User: The target is a Leptospira anti-sigma factor antagonist: MLIRSEIRENHIVLTVLEDILMDNSRDFHSEFEESMKTGNPEIISFFLGKVKFIDSSGIGIIIKVRNQVREKNGIVNIFGLNKSLNSVFRLSGLDKIVNLYTSEEFLSKYPIFQEFVDQNSK
The starting antibody Fv is: VH: EVQLVQSGAEVKKPGASVKVSCKASGYTPGFFADHWVRQAPGQGLEWIGGINLVLDLKYYRRKFQGRVTMTADTSTSTVYMELSSLRSEDTAVYYCARTVLPEGADGTITTYWGQGTLVTVSS VL: DVQVTQSPSSLSASVGDRVTITCRSSQSPLDSSIRSYVSWYLHKPGKAPQLLIYDDDDRASGVPDRFSGSGSGTDFTLTISSLQPEDFATYYCLQEYGYSYTFGQGTKVEIK

This is the structural model for those sequences.
């Protein structure tokens, strides 16, 4: 199990439970597609607070997922990155095609997830 | 290991354009972004812009907007920088650089540089 | 574009000395969610520049422990804890802000 979902209104938060690497990128994508079958969310937010590593395959799968969401006019957010992963997203330019937030910034925009962030910020 | 090999020196007249190539030889692991930097005689380094091939993203310093174009040919692993409407102030050594991003939280970044290309603009 | 000033413009030091170079920006903070980052480069005549420090205080691959970065906001520092003969070079800070990059004017480090 690579992804755990929580849905509130039209917004789904996908907690990524493992690093996103070549060995699991297909399974990650399959679990993402399965998560999208529940409801019809317009805002998709990936919580990466448990992720320590992303390789080039992992970056590729995030781009693929972002493109799939954008085809349906959805919004892709990413939050909870550690310093090193924030650097990867920023220096690669991924911050230009997805919305990056700290957990505090995420809560400022989406306060309905206050309890989620409180429980997962430890 | 990556080597970045740039095209040879150029002599241009004011008003002309120059296109400098930067070919990556060898394996570039991971994810990377490319940049162009120049150094005019007796001056410091100046960043011109950057390109990410996979994302098709291009960023130019404001003073070069409208005069610089960065392109890539993924089939030959080559990045190009074209500077138009050349002036004598554009005389410089032009460097390409590739920053290879870490694969994961604990990795470090590495930057590879081309050998530089002297562009001389004189009448 | 942000203006970036290094201090000093040049310095002379002996092998074993602690060397400190500062980098100050004229900061243009239009949005508190956009953070600035500083990198440090070493440049020797006839050679390509070399990345030393990125993200304010992270050493690049292969960079010796004597190099360290610190600072925040508009003021950043490169420290060489014990200067070595191979450290004779010009040092540049590079400020990143919102995917815009600006080099400082450089600091020439000369060995006595």
């Amino acid at each position: 199990m690579l992804i755990r979902s929580e849905i509130r209104e039209n917004h789904i938060v996908l907690t990524v439970l493992e690093d996103i690497l070549m060995d699991n990128s297909r399974d990650f994508h399959s679990e993402f597609e399965e998560s999208m079958k529940t409801g019809n969310p317009e805002i998709i937010s990936f919580f990466l607070g448990k992720v320590k590593f992303i390789d080039s395959s992992g970056i590729g799968i995030i781009i693929k997922v972002r493109n799939q969401v954008r085809e349906k006019n959805g919004i892709v957010n990413i939050f909870g990155l550690n310093k090193s992963l924030n650097s990867v997203f920023r220096l690669s330019g991924l911050d230009k095609i997805v919305n990056l937030y700290t957990s505090e910034e995420f809560l400022s925009k989406y306060p309905i997830f206050q309890e989620f962030v409180d429980q997962n910020s430890k | 290991e990556v080597q970045l090999v740039q095209s040879g020196a150029e002599v241009k007249k004011p008003g002309a354009s120059v296109k400098v190539s930067c070919k990556a030889s060898g394996y570039t692991p991971g994810f990377f972004a490319d940049h162009w930097v120049r150094q005019a005689p007796g001056q410091g380094l100046e960043w011109i812009g950057g390109i990410n091939l996979v994302l098709d993203l291009k960023y130019y310093r404001r003073k070069f907007q409208g005069r610089v174009t960065m392109t890539a040919d993924t089939s030959t692993s080559t990045v190009y920088m074209e500077l138009s409407s050349l002036r004598s102030e554009d005389t410089a050594v032009y460097y390409c650089a590739r920053t290879v991003l870490p694969e994961g939280a604990d990795g470090t970044i590495t930057t590879y540089w081309g050998q530089g290309t002297l562009v001389t603009v004189s009448s | 574009d942000v203006q970036v000033t290094q201090s000093p413009s040049s310095l002379s030091a002996s092998v074993g000395d602690r060397v400190t170079i500062t980098c100050r920006s004229s900061q243009s903070p239009l949005d508190s969610s956009i953070r600035s980052y500083v990198s440090w480069y070493l440049h020797k005549p006839g050679k390509a520049p070399q990345l030393l420090i990125y993200d304010d205080d992270d050493r690049a691959s292969g960079v010796p422990d004597r190099f360290s970065g610190s600072g925040s906001g508009t003021d950043f520092t490169l420290t060489i804890s014990s200067l070595q003969p191979e450290d004779f070079a010009t040092y540049y800070c590079l400020q990143e802000y919102g995917y815009s990059y600006t080099f400082g004017q450089g600091t020439k480090v000369e060995i006595k």
Where do they meet?

Advisor: At a largely helical site. The heavy chain covers a mostly nonpolar patch including I59, I63, V88 and L91, while the light chain faces K83, S87 and R90. Both reach K96. Antibody residues carry H: or L:, target residues have no prefix, and numbering is sequential along each chain. All structures and effects here are a model's predictions, unverified by measurement.

User: H:Y59 rests against K96, L:D55 bonds with S87 and R90, L:D58 pairs with K83, and L:G98 has no stable partner. Does the H:Y59G, L:D55K, L:D58K, L:G98A mutant show enhanced affinity over the start?

Advisor: No, predicted affinity is diminished, and no reliable pose emerges. Lysines replacing aspartates probably repel K83 and R90.

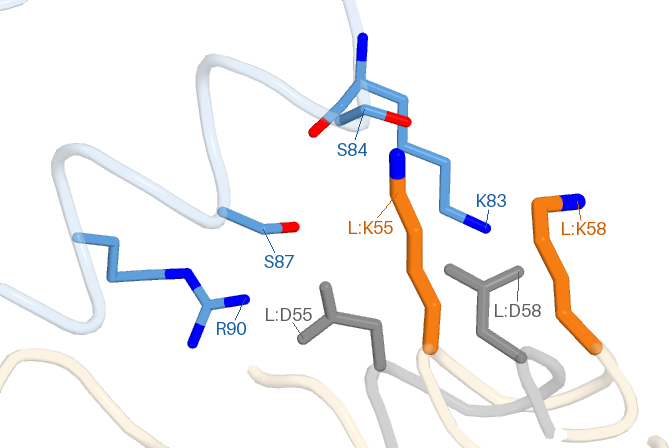
L:D55K and L:D58K overlaid on the earlier pose near K83, S84, S87 and R90, with old side chains gray, new ones orange and target residues blue. Dashes in these pictures mark polar contacts in a single prediction; the text follows the consensus of the predictions, so the two can differ.

User: Would H:L55I, H:Y59R, L:D55G and L:E96R be a step backward? H:L55 touches I63, G93 and L94, H:Y59 meets K96, and both acids pair with R90.

Advisor: Yes, modelled binding worsens, and the pose is uncertain. Removing both acidic partners of R90 while adding arginines is a plausible cause.

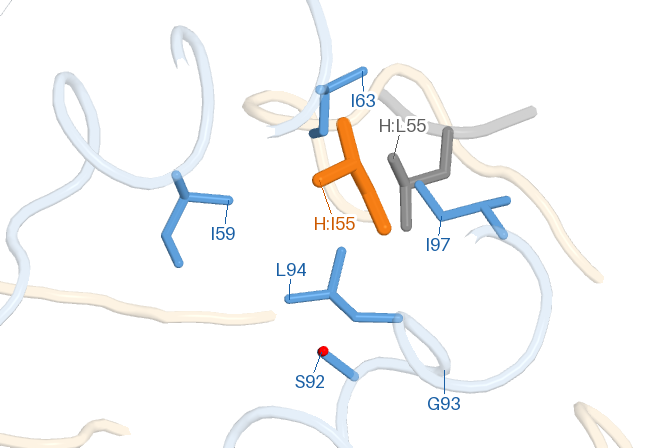
H:L55I near I63, G93 and L94.

User: H:I109 only grazes L91. What is the expected binding outcome of H:I109Q?

Advisor: Probably much improved binding, making this the best design so far. The glutamine just brushes S87, while H:F31 trades S92 for D55, S56 and V88. An amide may suit the surroundings of S87 better, but the contacts hardly explain so large a gain.

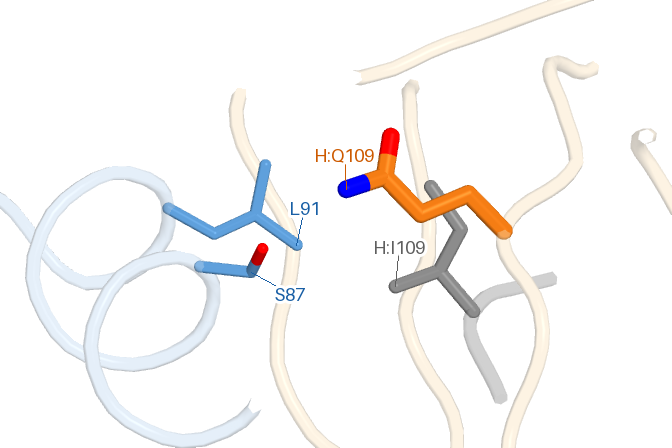
H:I109Q beside S87 and L91.

User: H:F31 now covers D55, S56, I59 and V88, H:A33 skims L91, and L:Y37 bonds to N86 and lies against R90. Is the H:F31L, H:A33H, L:Y37R mutant a stronger binder than the best design so far?

Advisor: No, it is predicted to be weaker. The leucine touches V88, L91 and S92 but misses D55, S56 and I59, and the arginine puts positive charge beside R90. Shorter reach and repulsion may both contribute.

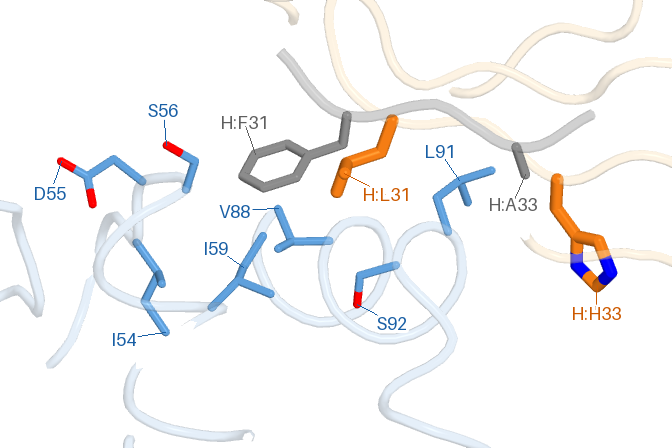
H:F31L and H:A33H near I59, V88 and L91.

User: In which direction do H:F31I, H:E103N, L:E96W and L:G98R push binding? H:F31 spans that same patch, H:E103 contacts D55 and the S56 backbone, L:E96 pairs with R90, and L:G98 grazes K96.

Advisor: Downward, in the prediction. Isoleucine sits much as leucine does, asparagine only brushes D55, and arginine finds no lasting partner. Tryptophan meets R90 without a salt bridge. Losing that bridge and the phenyl ring could explain the decline.

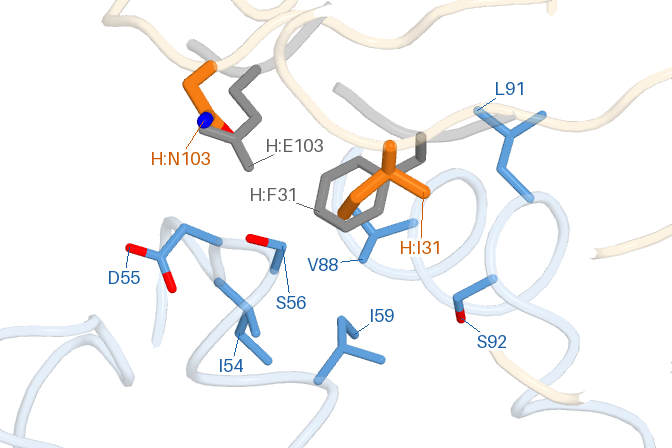
H:F31I and H:E103N near D55, S56 and V88.

User: H:F32 skims L91, L:S33 skims Y101 and E105, L:Y37 meets N86 and R90, and L:D58 pairs with K83. Rate H:F32L, L:S33M, L:Y37E and L:D58Y together: helps, hurts, or neutral?

Advisor: Hurts, as computed. Tyrosine touches K83 but cannot balance its charge, glutamate lacks the N86 hydrogen bond, and L:D55 loses its bridge to R90. These losses seem to outweigh a new bridge from L:E96 to K96.

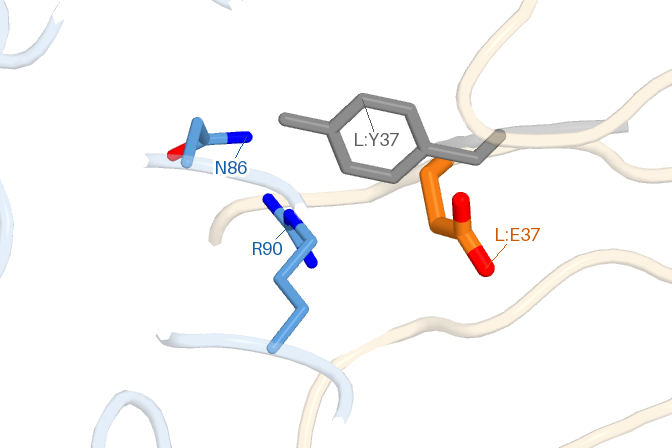
L:Y37E beside N86 and R90.

User: H:N52 bonds to the backbone of L91 and S92, with H:F32 by L91 and L:Y37 on N86 and R90. Does the H:F32V, H:N52T, L:Y37Q mutant show enhanced affinity?

Advisor: No, expected affinity is diminished. Threonine holds S92 and glutamine touches R90, but the hydrogen bonds to L91 and N86 disappear, which may account for it.

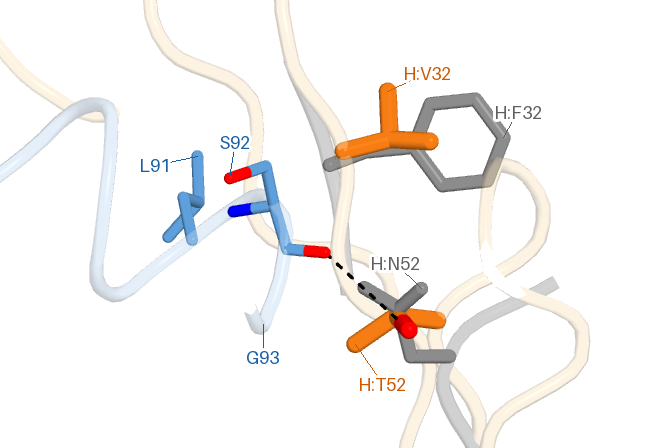
H:N52T and H:F32V near L91, S92 and G93.

User: L:R35 has no stable partner, L:D55 bonds with S87 and R90, and L:Y99 leans on K96. Would L:R35Q, L:D55Q and L:Y99S be a step backward?

Advisor: No, a predicted step forward, and all three carry over. L:Q35 reaches D95 and bonds to the L100 backbone. L:Q55 keeps the S87 bond but gives up the salt bridge, and L:S99 still touches K96. The new contacts and the removal of an arginine near a basic surface may help, though no mutation is isolated.

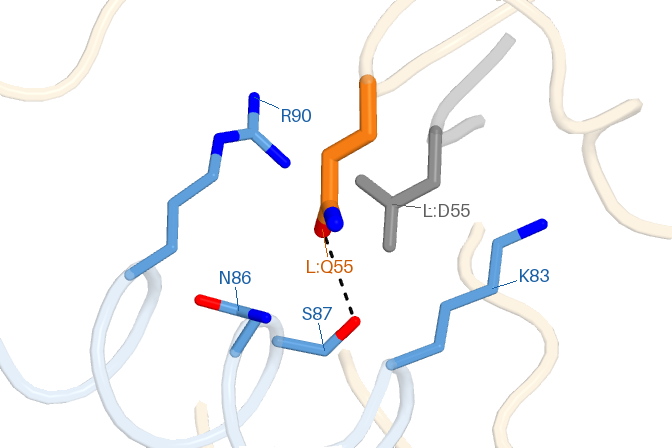
L:D55Q near S87 and R90.

User: H:F32 makes only glancing contact with L91. What is the expected outcome of H:F32Y?

Advisor: Probably unchanged binding, so it is not kept. Tyrosine grazes L91 too, and its hydroxyl apparently adds little.

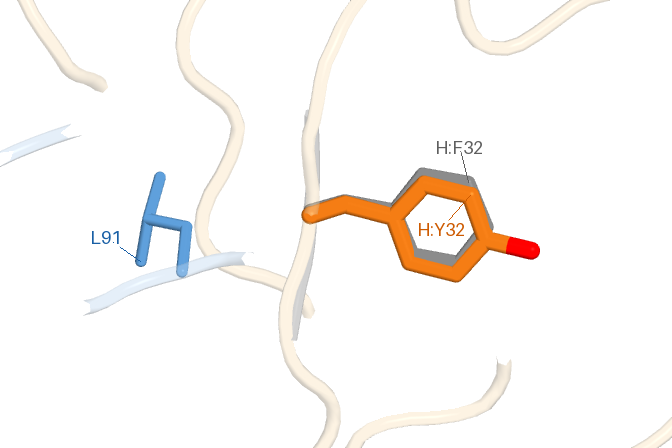
H:F32Y beside L91.

User: H:V100 skims L91, H:Q109 now bonds to S87 and R90, L:E96 pairs with R90, and L:G98 grazes K96. Is the H:V100F, H:Q109S, L:E96Y, L:G98W mutant a stronger binder?

Advisor: No, it is modelled as far weaker, with no dependable pose. Three added aromatics may crowd the interface just as R90 loses two polar partners.

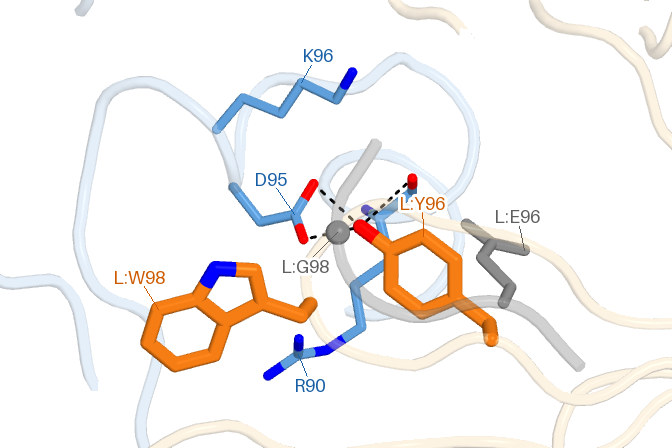
L:E96Y and L:G98W near R90, D95 and K96.

User: H:A33 touches L91, H:N52 contacts L91 through G93, and H:Q109 and L:Q55 both meet S87 and R90. In which direction do H:A33S, H:N52S, H:Q109I and L:Q55D push binding?

Advisor: Sharply downward, by prediction, and the pose shifts. H:S33 bonds to the L91 backbone and L:D55 regains its bridge, but H:S52 hardly reaches S92, and isoleucine cannot make the glutamine's hydrogen bonds. Given the earlier gain from H:I109Q alone, its reversal is the leading suspect.

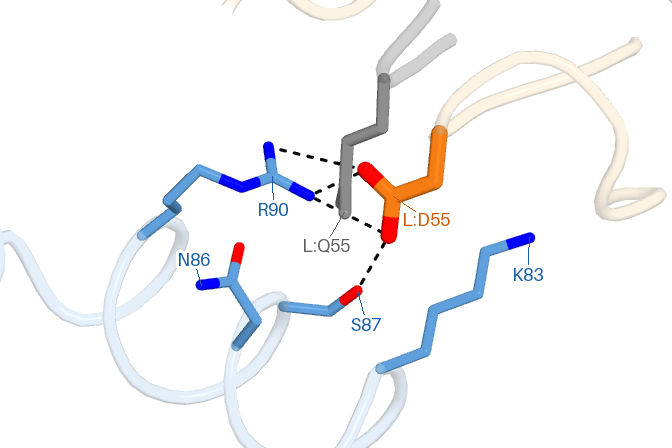
L:Q55D near S87 and R90.

User: H:F32 grazes L91, H:T99 rests on it, L:S33 contacts N99 through Y101, and L:D58 pairs with K83. Rate H:F32Y, H:T99M, L:S33V and L:D58E: helps, hurts, or neutral?

Advisor: Hurts predicted binding. Glutamate preserves the K83 bridge, but valine moves to E105, losing a backbone bond with L100, and methionine scarcely meets L91. Those last two changes seem the likelier causes.

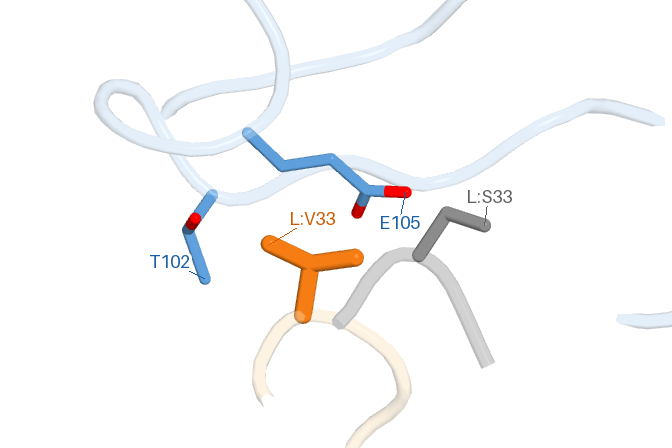
L:S33V near T102 and E105, with the old binder overlaid on the new pose.

User: H:Y59 lies against K96. Does the H:Y59E mutant show enhanced affinity?

Advisor: No, computed affinity is diminished. Despite its opposite charge, glutamate makes no lasting contact with K96. The ring probably serves better by supporting the lysine's long hydrocarbon stem.

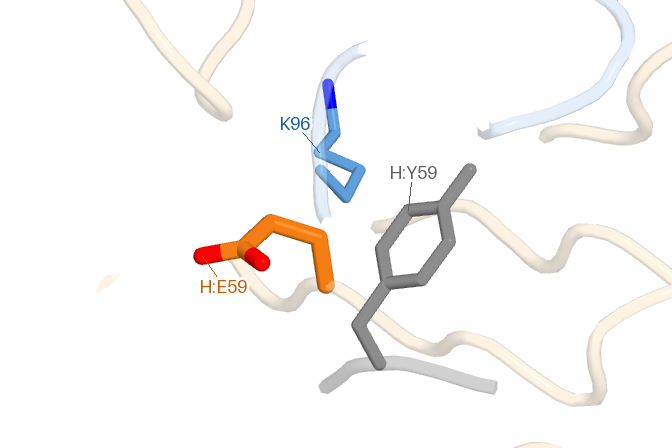
H:Y59E beside K96.

User: L:D57 forms a salt bridge with K83. Would L:D57K be a step backward?

Advisor: Yes, binding is expected to worsen. The new lysine finds no stable partner, suggesting that this charge pair matters even with L:D58 nearby.

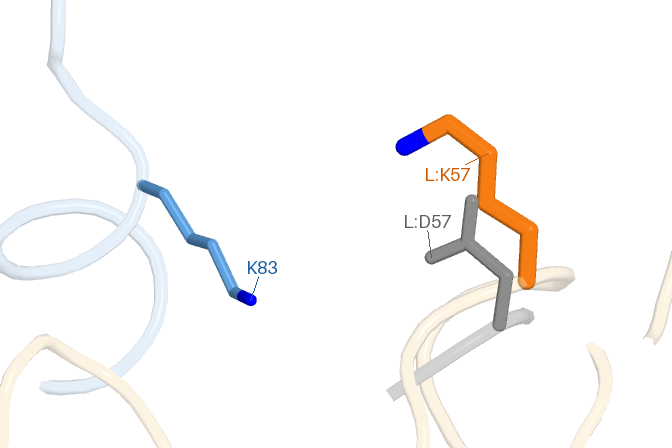
L:D57K beside K83.

User: H:F32 skims L91, H:N52 contacts L91 through G93, H:L101 covers S87, V88 and L91, and L:Q55 meets S87 and R90. What is the expected outcome of H:F32Y, H:N52S, H:L101K and L:Q55D?

Advisor: Probably improved binding, and all four are kept. Lysine retains the leucine's contacts and adds a hydrogen bond to S84. Serine bonds to the S92 backbone, aspartate restores the R90 bridge, and tyrosine still grazes L91. The added polar contacts plausibly help, but credit cannot be divided, and H:N52S and L:Q55D also occur in a mutant predicted to be far weaker.

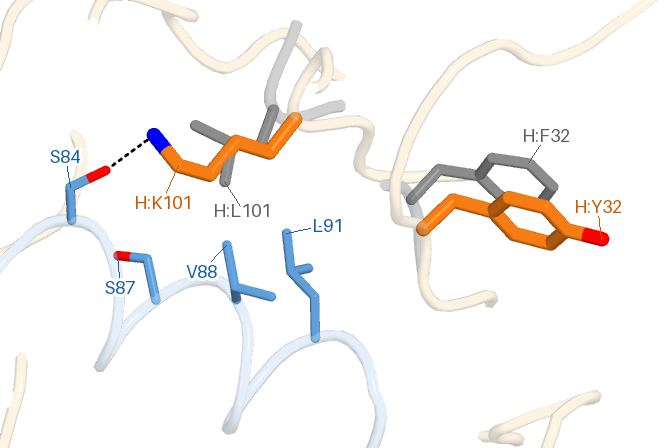
H:L101K and H:F32Y near S84, S87, V88 and L91.

User: Which design is best overall?

Advisor: That latest mutant, predicted to bind far better than the start, with a confidently modelled interface. It carries H:F32Y, H:N52S, H:L101K, H:I109Q, L:R35Q and L:Y99S.
Its sequence is: VH: EVQLVQSGAEVKKPGASVKVSCKASGYTPGFYADHWVRQAPGQGLEWIGGISLVLDLKYYRRKFQGRVTMTADTSTSTVYMELSSLRSEDTAVYYCARTVKPEGADGTQTTYWGQGTLVTVSS VL: DVQVTQSPSSLSASVGDRVTITCRSSQSPLDSSIQSYVSWYLHKPGKAPQLLIYDDDDRASGVPDRFSGSGSGTDFTLTISSLQPEDFATYYCLQEYGSSYTFGQGTKVEIK

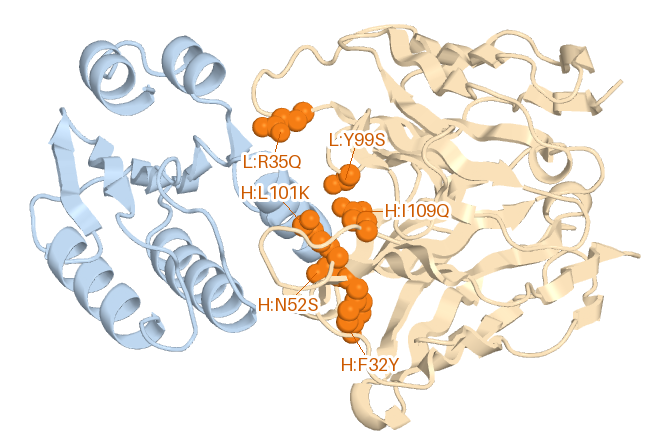
The final complex, with the target pale blue, the binder pale orange and mutated side chains as orange spheres.

User: What does this target want from a binder?

Advisor: The predictions favor nonpolar cover over I59, I63, V88 and L91, from aromatic H:F31 and aliphatic H:L55, with polar tips alongside. H:Q109 at S87 has the clearest support, while H:K101 at S84 and L:Q35 succeed as parts of combinations. They also favor acids at L:D57 and L:D58 for K83 and at L:E96 for R90, aspartate or glutamine at L:55, and the rings of L:Y37 and H:Y59 against R90 and K96. They disfavor positive charges facing K83 or R90, several bulky additions at once, and trading those tyrosines for acids merely because a basic residue is near.